Designing a Minibinder Against a Bacterial Archease Domain

The site on this bacterial archease domain-containing protein poses a problem of mixed chemistry. The edge of a β-sheet offers backbone groups for hydrogen bonding, and beside it a helix presents nonpolar surface bordered by charged side chains. A binder must satisfy both with one shape. All structures and binding effects described here are computed predictions, not experimental observations.

Target sequence: MDYRFVDHTGDFALEVEAADPEAAVEATARGLLHLLTDAPESVREVETRPITLEALDGASLLVELGNELLYLFEAEGFLWSRLVLTPGGPSPMEGALEGTLHGEPFDPSRHPIARPFKAVTHHGALLRSDAAGTEARIIVDL

Starting design, 71 residues: SPITFVRITDPKDGEVDILIGMTEEKEVVAVRDEDGNYPVKFYNKEKGKFELVYIASSEEEAQEKLEELLN

In the starting design, binder Phe5, Arg7 and Thr9 in the first strand form backbone hydrogen bonds with target Glu17, Glu15 and Ala13. The binder's second and third strands face the helix. Each step alters the current lead, initially this design, and is compared with it. Substitutions always refer to the binder.

Step 1. E27P/K41D scores far below the current lead. Binder Glu27, in the third strand, forms salt bridges with target Arg30 and Arg82, whereas proline only rests against Arg82. Asp41 loses the faint contact that Lys41 has with target Glu41. Proline lacks a backbone NH and may disturb the strand, and aspartate may be repelled by the glutamate, but the two effects cannot be separated.

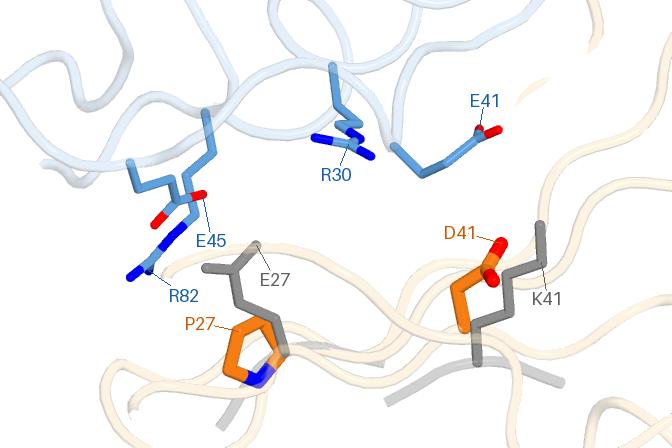
E27P/K41D near target Arg30, Glu41, Glu45 and Arg82, with old side chains in gray, new ones in orange and target residues in blue. These views use one predicted model apiece and draw its polar contacts as dashes; some don't hold up in repeat predictions, and the text doesn't count them.

Step 2. I8P/E27D is also predicted to bind far worse. Asp27 keeps both salt bridges, but binder position 8 trades its packing on target His34 and Leu35 for contact with Phe12, and the binder shifts. A proline within the pairing strand is the likelier cause, although it is not tested alone.

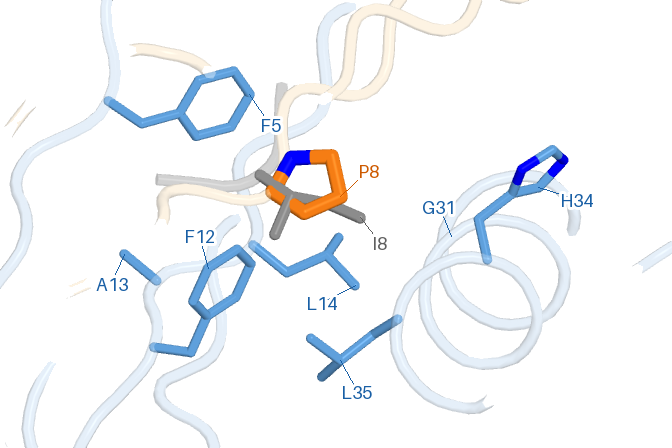
I8P with target Phe12, Leu14, His34 and Leu35.

Step 3. E27Y ranks about level with the current lead. Tyrosine gives up the salt bridges but hydrogen-bonds to target Arg30, still packs against Arg82, and removes a like-charge approach to Glu45. A negative charge here therefore seems dispensable.

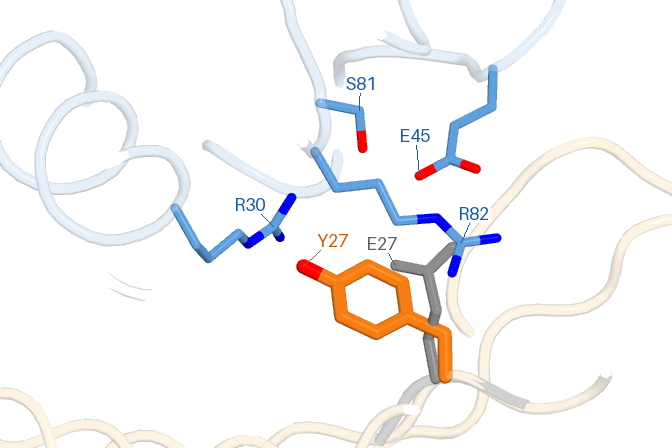
E27Y with target Arg30, Glu45 and Arg82.

Step 4. Y43F leaves predicted binding essentially unchanged. Removing the hydroxyl from this fourth-strand residue costs a hydrogen bond to the backbone of target Glu45, while the ring stays against that residue. The bond apparently adds little, perhaps because water can replace it.

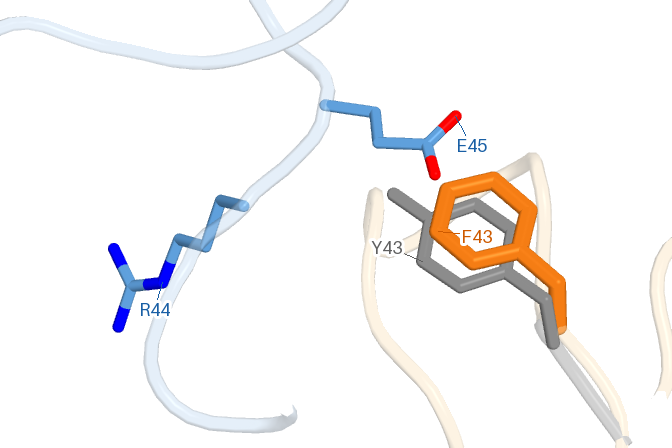
Y43F beside target Arg44 and Glu45.

Step 5. F5Y/V31H comes out behind in the prediction. Binder Tyr5 keeps the backbone bond to target Glu17, and His31 in the third strand, like the valine before it, only grazes target His34. Both substitutions add polarity, but the contacts do not explain the decline.

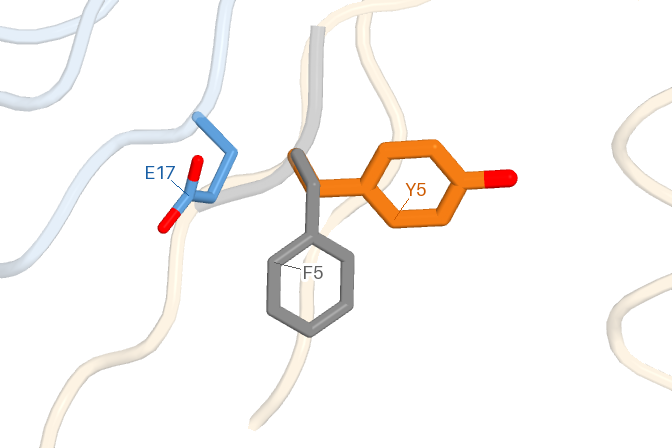
F5Y beside target Glu17.

Step 6. I20E scores about the same as the current lead. Binder Ile20, in the second strand, packs against target Ala27 and Arg30. Glutamate replaces that packing with a salt bridge to Arg30, which appears to be an even exchange.

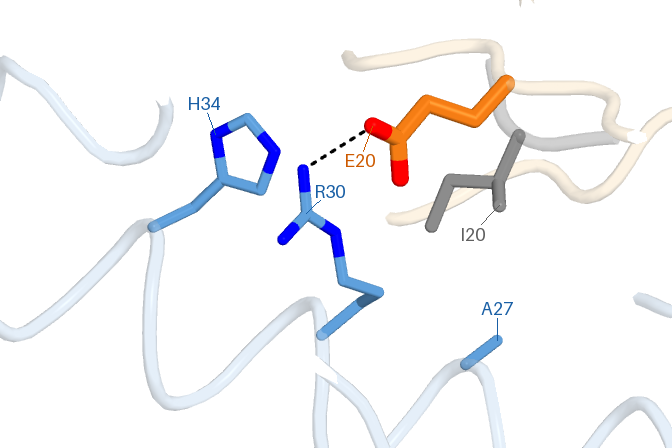
I20E with target Ala27, Arg30 and His34.

Step 7. F5Y/E27Y is expected to reduce affinity. Binder Tyr27 again hydrogen-bonds to target Arg30, and Tyr5 keeps its backbone bond to Glu17. Because E27Y alone is neutral in step 3, the comparison points to F5Y, though the contacts do not reveal why its hydroxyl is unwelcome.

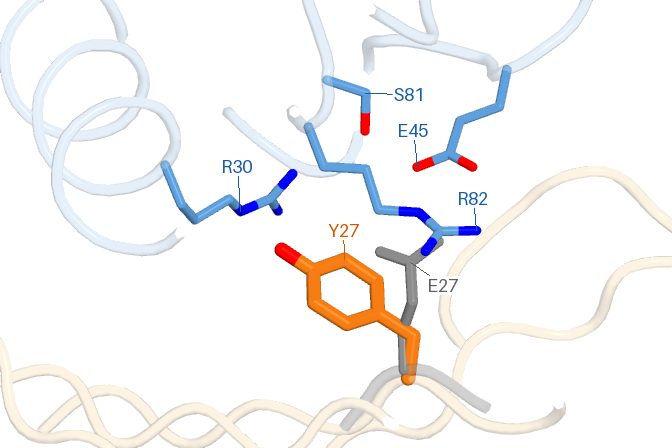
E27Y with target Arg30, Glu45 and Arg82.

Step 8. F5Y/I8V ranks worse than the current lead. Binder Tyr5 pairs as before, but Val8, one carbon shorter than isoleucine, loses the packing on target His34 and only brushes Leu35 and its neighbors. Looser packing may contribute, but F5Y is present in steps 5 and 7 as well and could account for the result.

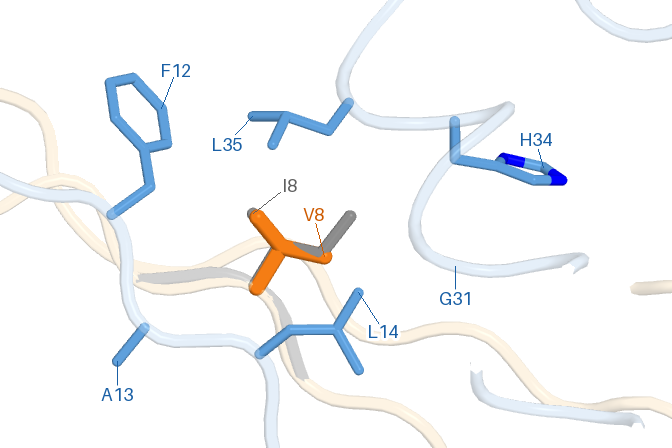
I8V with target Phe12, Leu14, Gly31, His34 and Leu35.

Step 9. I20D/Y43R is predicted to bind worse. Binder Asp20 hardly reaches target Arg30, giving neither isoleucine's packing nor glutamate's salt bridge. Arg43 loses the hydrogen bond and ring contact with target Glu45 and forms no salt bridge in return. Either change may be responsible, and the pair illustrates that opposite charges need suitable geometry to interact.

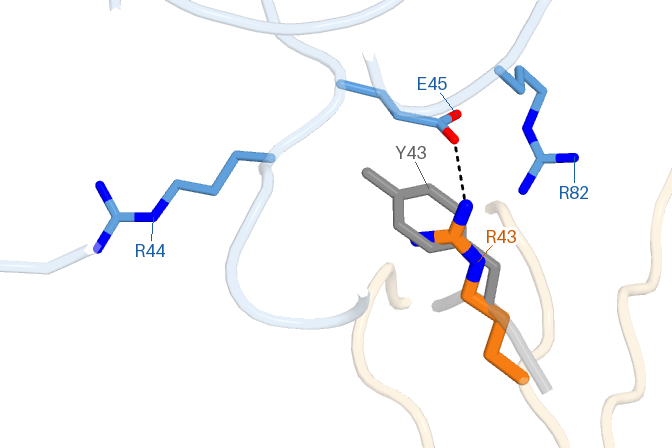
Y43R with target Arg44, Glu45 and Arg82.

Step 10. V6R scores far below the current lead. Binder Val6 sits in the pairing strand and packs against target Leu14 and Val16. With arginine, the complex can no longer be modelled with confidence. A long, charged side chain probably cannot fit into this nonpolar space between sheet and helix.

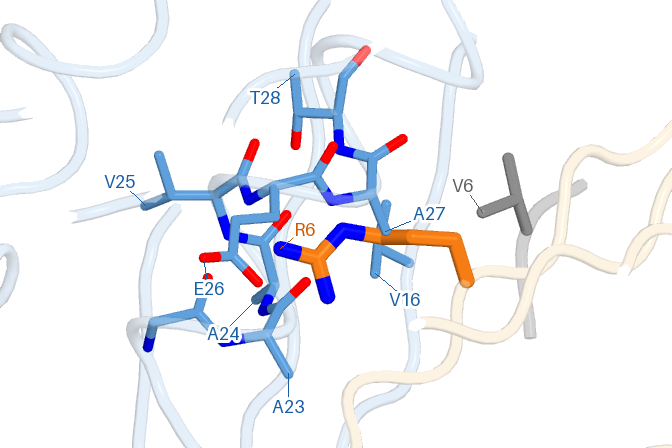
V6R laid onto the earlier design's pose, with target Val16, Ala23, Glu26 and Ala27.

Step 11. T4S/I20V comes out ahead in the prediction and becomes the current lead. Each substitution removes one carbon. Binder Ser4 keeps its contact with target Ala18 but releases Ala27, and Val20 touches Ala27 and Arg30 only lightly. Binder Val6 now packs on that alanine. The smaller residues may let the sheet settle against the helix, but neither can be credited individually.

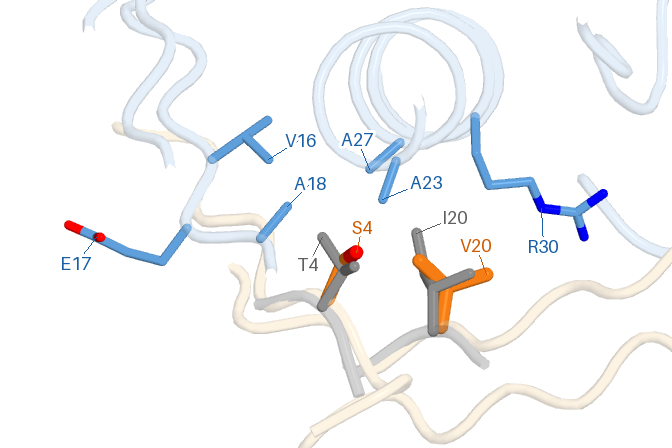
T4S/I20V with target Ala18, Ala23, Ala27 and Arg30.

Step 12. E24S makes no appreciable difference to predicted binding. The glutamate in this binder loop only skims target Arg82, and serine skims Arg82 and Val84. The position seems too peripheral for its charge to matter.

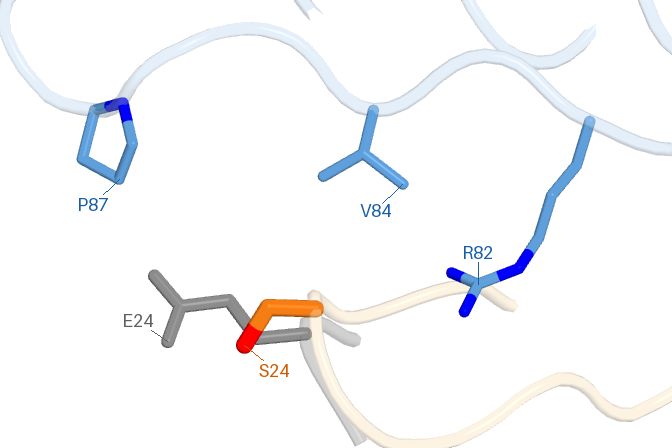
E24S near target Arg82, Val84 and Pro87.

Step 13. Y43F, now made on the new lead, again ranks level. As in step 4, the hydrogen bond to target Glu45 disappears while the ring contact remains, supporting the inference that the hydroxyl is optional.

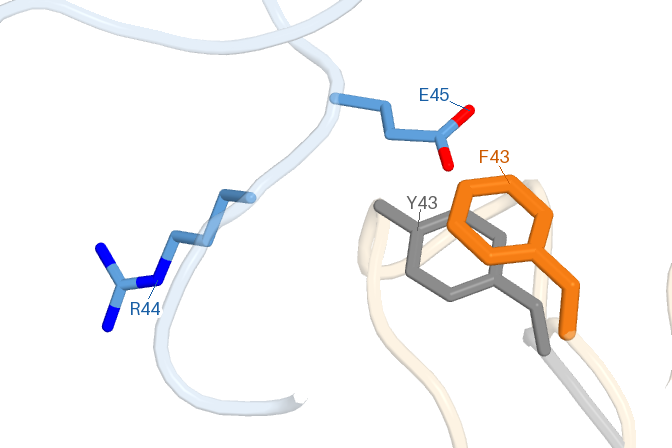
Y43F beside target Arg44 and Glu45.

Step 14. P11L is expected to enhance affinity, and the variant becomes the current lead. Binder Pro11, in the loop after the first strand, makes only slight contact with target Asp11. Leucine, which has the backbone NH that proline lacks, forms a backbone hydrogen bond with Asp11 and packs against Asp11, Phe12, Ala13 and Ile139. The gain plausibly comes from longer strand pairing together with added nonpolar contact. The binder also shifts: its Val20 meets target His34, its Ile8 leaves that histidine, and its Ser4 leaves target Ala18.

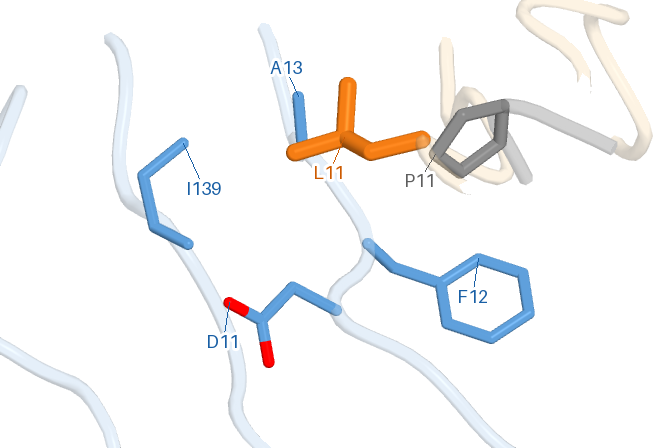
P11L with target Asp11, Phe12, Ala13 and Ile139.

Step 15. D17A ranks far worse than the current lead, and no reliable binding arrangement emerges. Binder Asp17, in the second strand, has only a marginal contact with target Phe12, which does not explain so large an effect. Its carboxylate might support the binder's own hairpin or attract nearby target Arg115, but both ideas are conjecture.

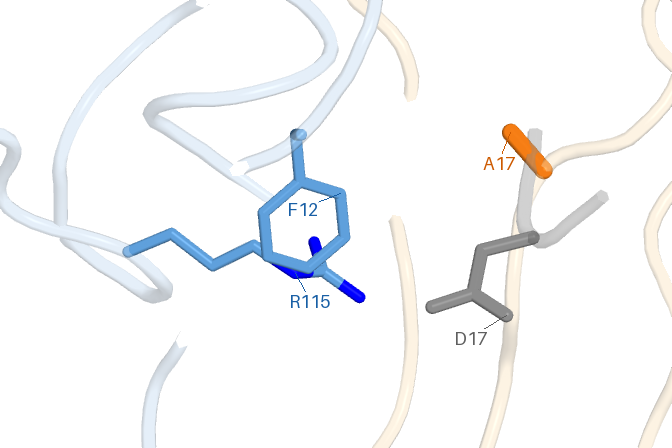
D17A laid onto the earlier design's pose, with target Phe12 and Arg115.

Step 16. D10F scores on a par with the current lead. Binder Asp10, at the end of the first strand, packs against target Phe12. Phenylalanine keeps that contact and also reaches target His8, Thr9 and Gly10. Extra contact with this largely polar loop apparently brings no net benefit.

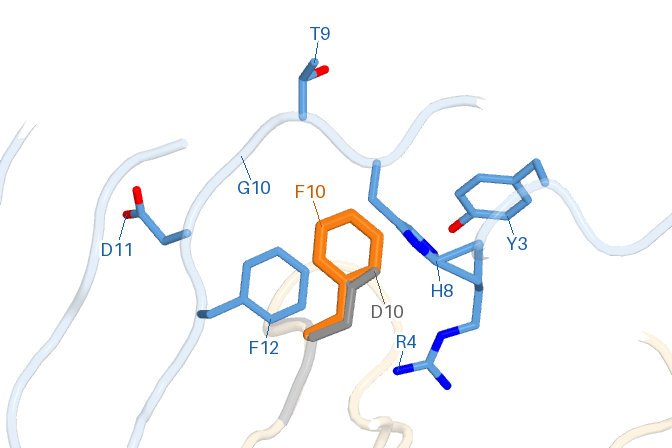
D10F with target His8, Thr9, Gly10 and Phe12.

Step 17. I8M is predicted to bind about as well as the current lead. Binder Ile8 now packs on target Phe12, Leu14 and Leu35, and methionine keeps both leucines while exchanging Phe12 for Gly31. The pocket seems to accept either nonpolar side chain of this size.

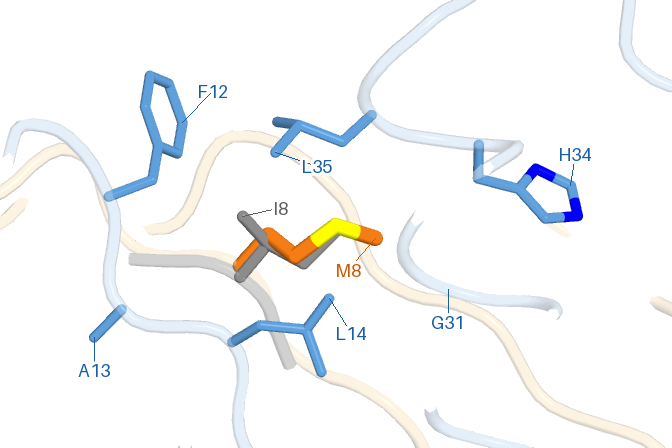
I8M with target Phe12, Leu14, Gly31 and Leu35.

The best design is the lead from step 14, carrying T4S/P11L/I20V. It ranks far better than the starting design in the prediction, and its interface is modelled with confidence.

Final design: SPISFVRITDLKDGEVDILVGMTEEKEVVAVRDEDGNYPVKFYNKEKGKFELVYIASSEEEAQEKLEELLN

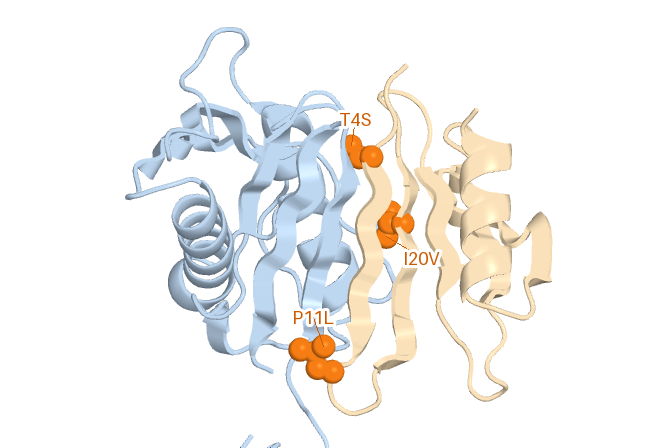
The final complex, with the target in pale blue, the binder in pale orange and side chains that differ from the start as orange spheres.

For this target, the predictions favor an unbroken pairing strand, in which binder positions 5, 7, 9 and 11 bond to the backbone of target Glu17, Glu15, Ala13 and Asp11. Nonpolar side chains accompany it: a compact valine at 6 against target Leu14, Ala27 and Gly31, isoleucine or methionine at 8 against Leu14 and Leu35, and leucine at 11 against Phe12 and Ile139. Serine at binder position 4 and valine at 20 are favored as a pair. Binder Ile18, Val20, Met22 and Val29 cover the target helix, and position 27 accepts glutamate or tyrosine against target Arg30 and Arg82.

The predictions argue against arginine at binder position 6, tyrosine in place of Phe5 and alanine in place of Asp17. Strand prolines at 8 and 27, and the combination of Asp20 with Arg43, are also disfavored, although these are tested only in double substitutions. Binder positions 10 and 24 and the hydroxyl of Tyr43 leave room for variation, with no predicted gain from the changes tried.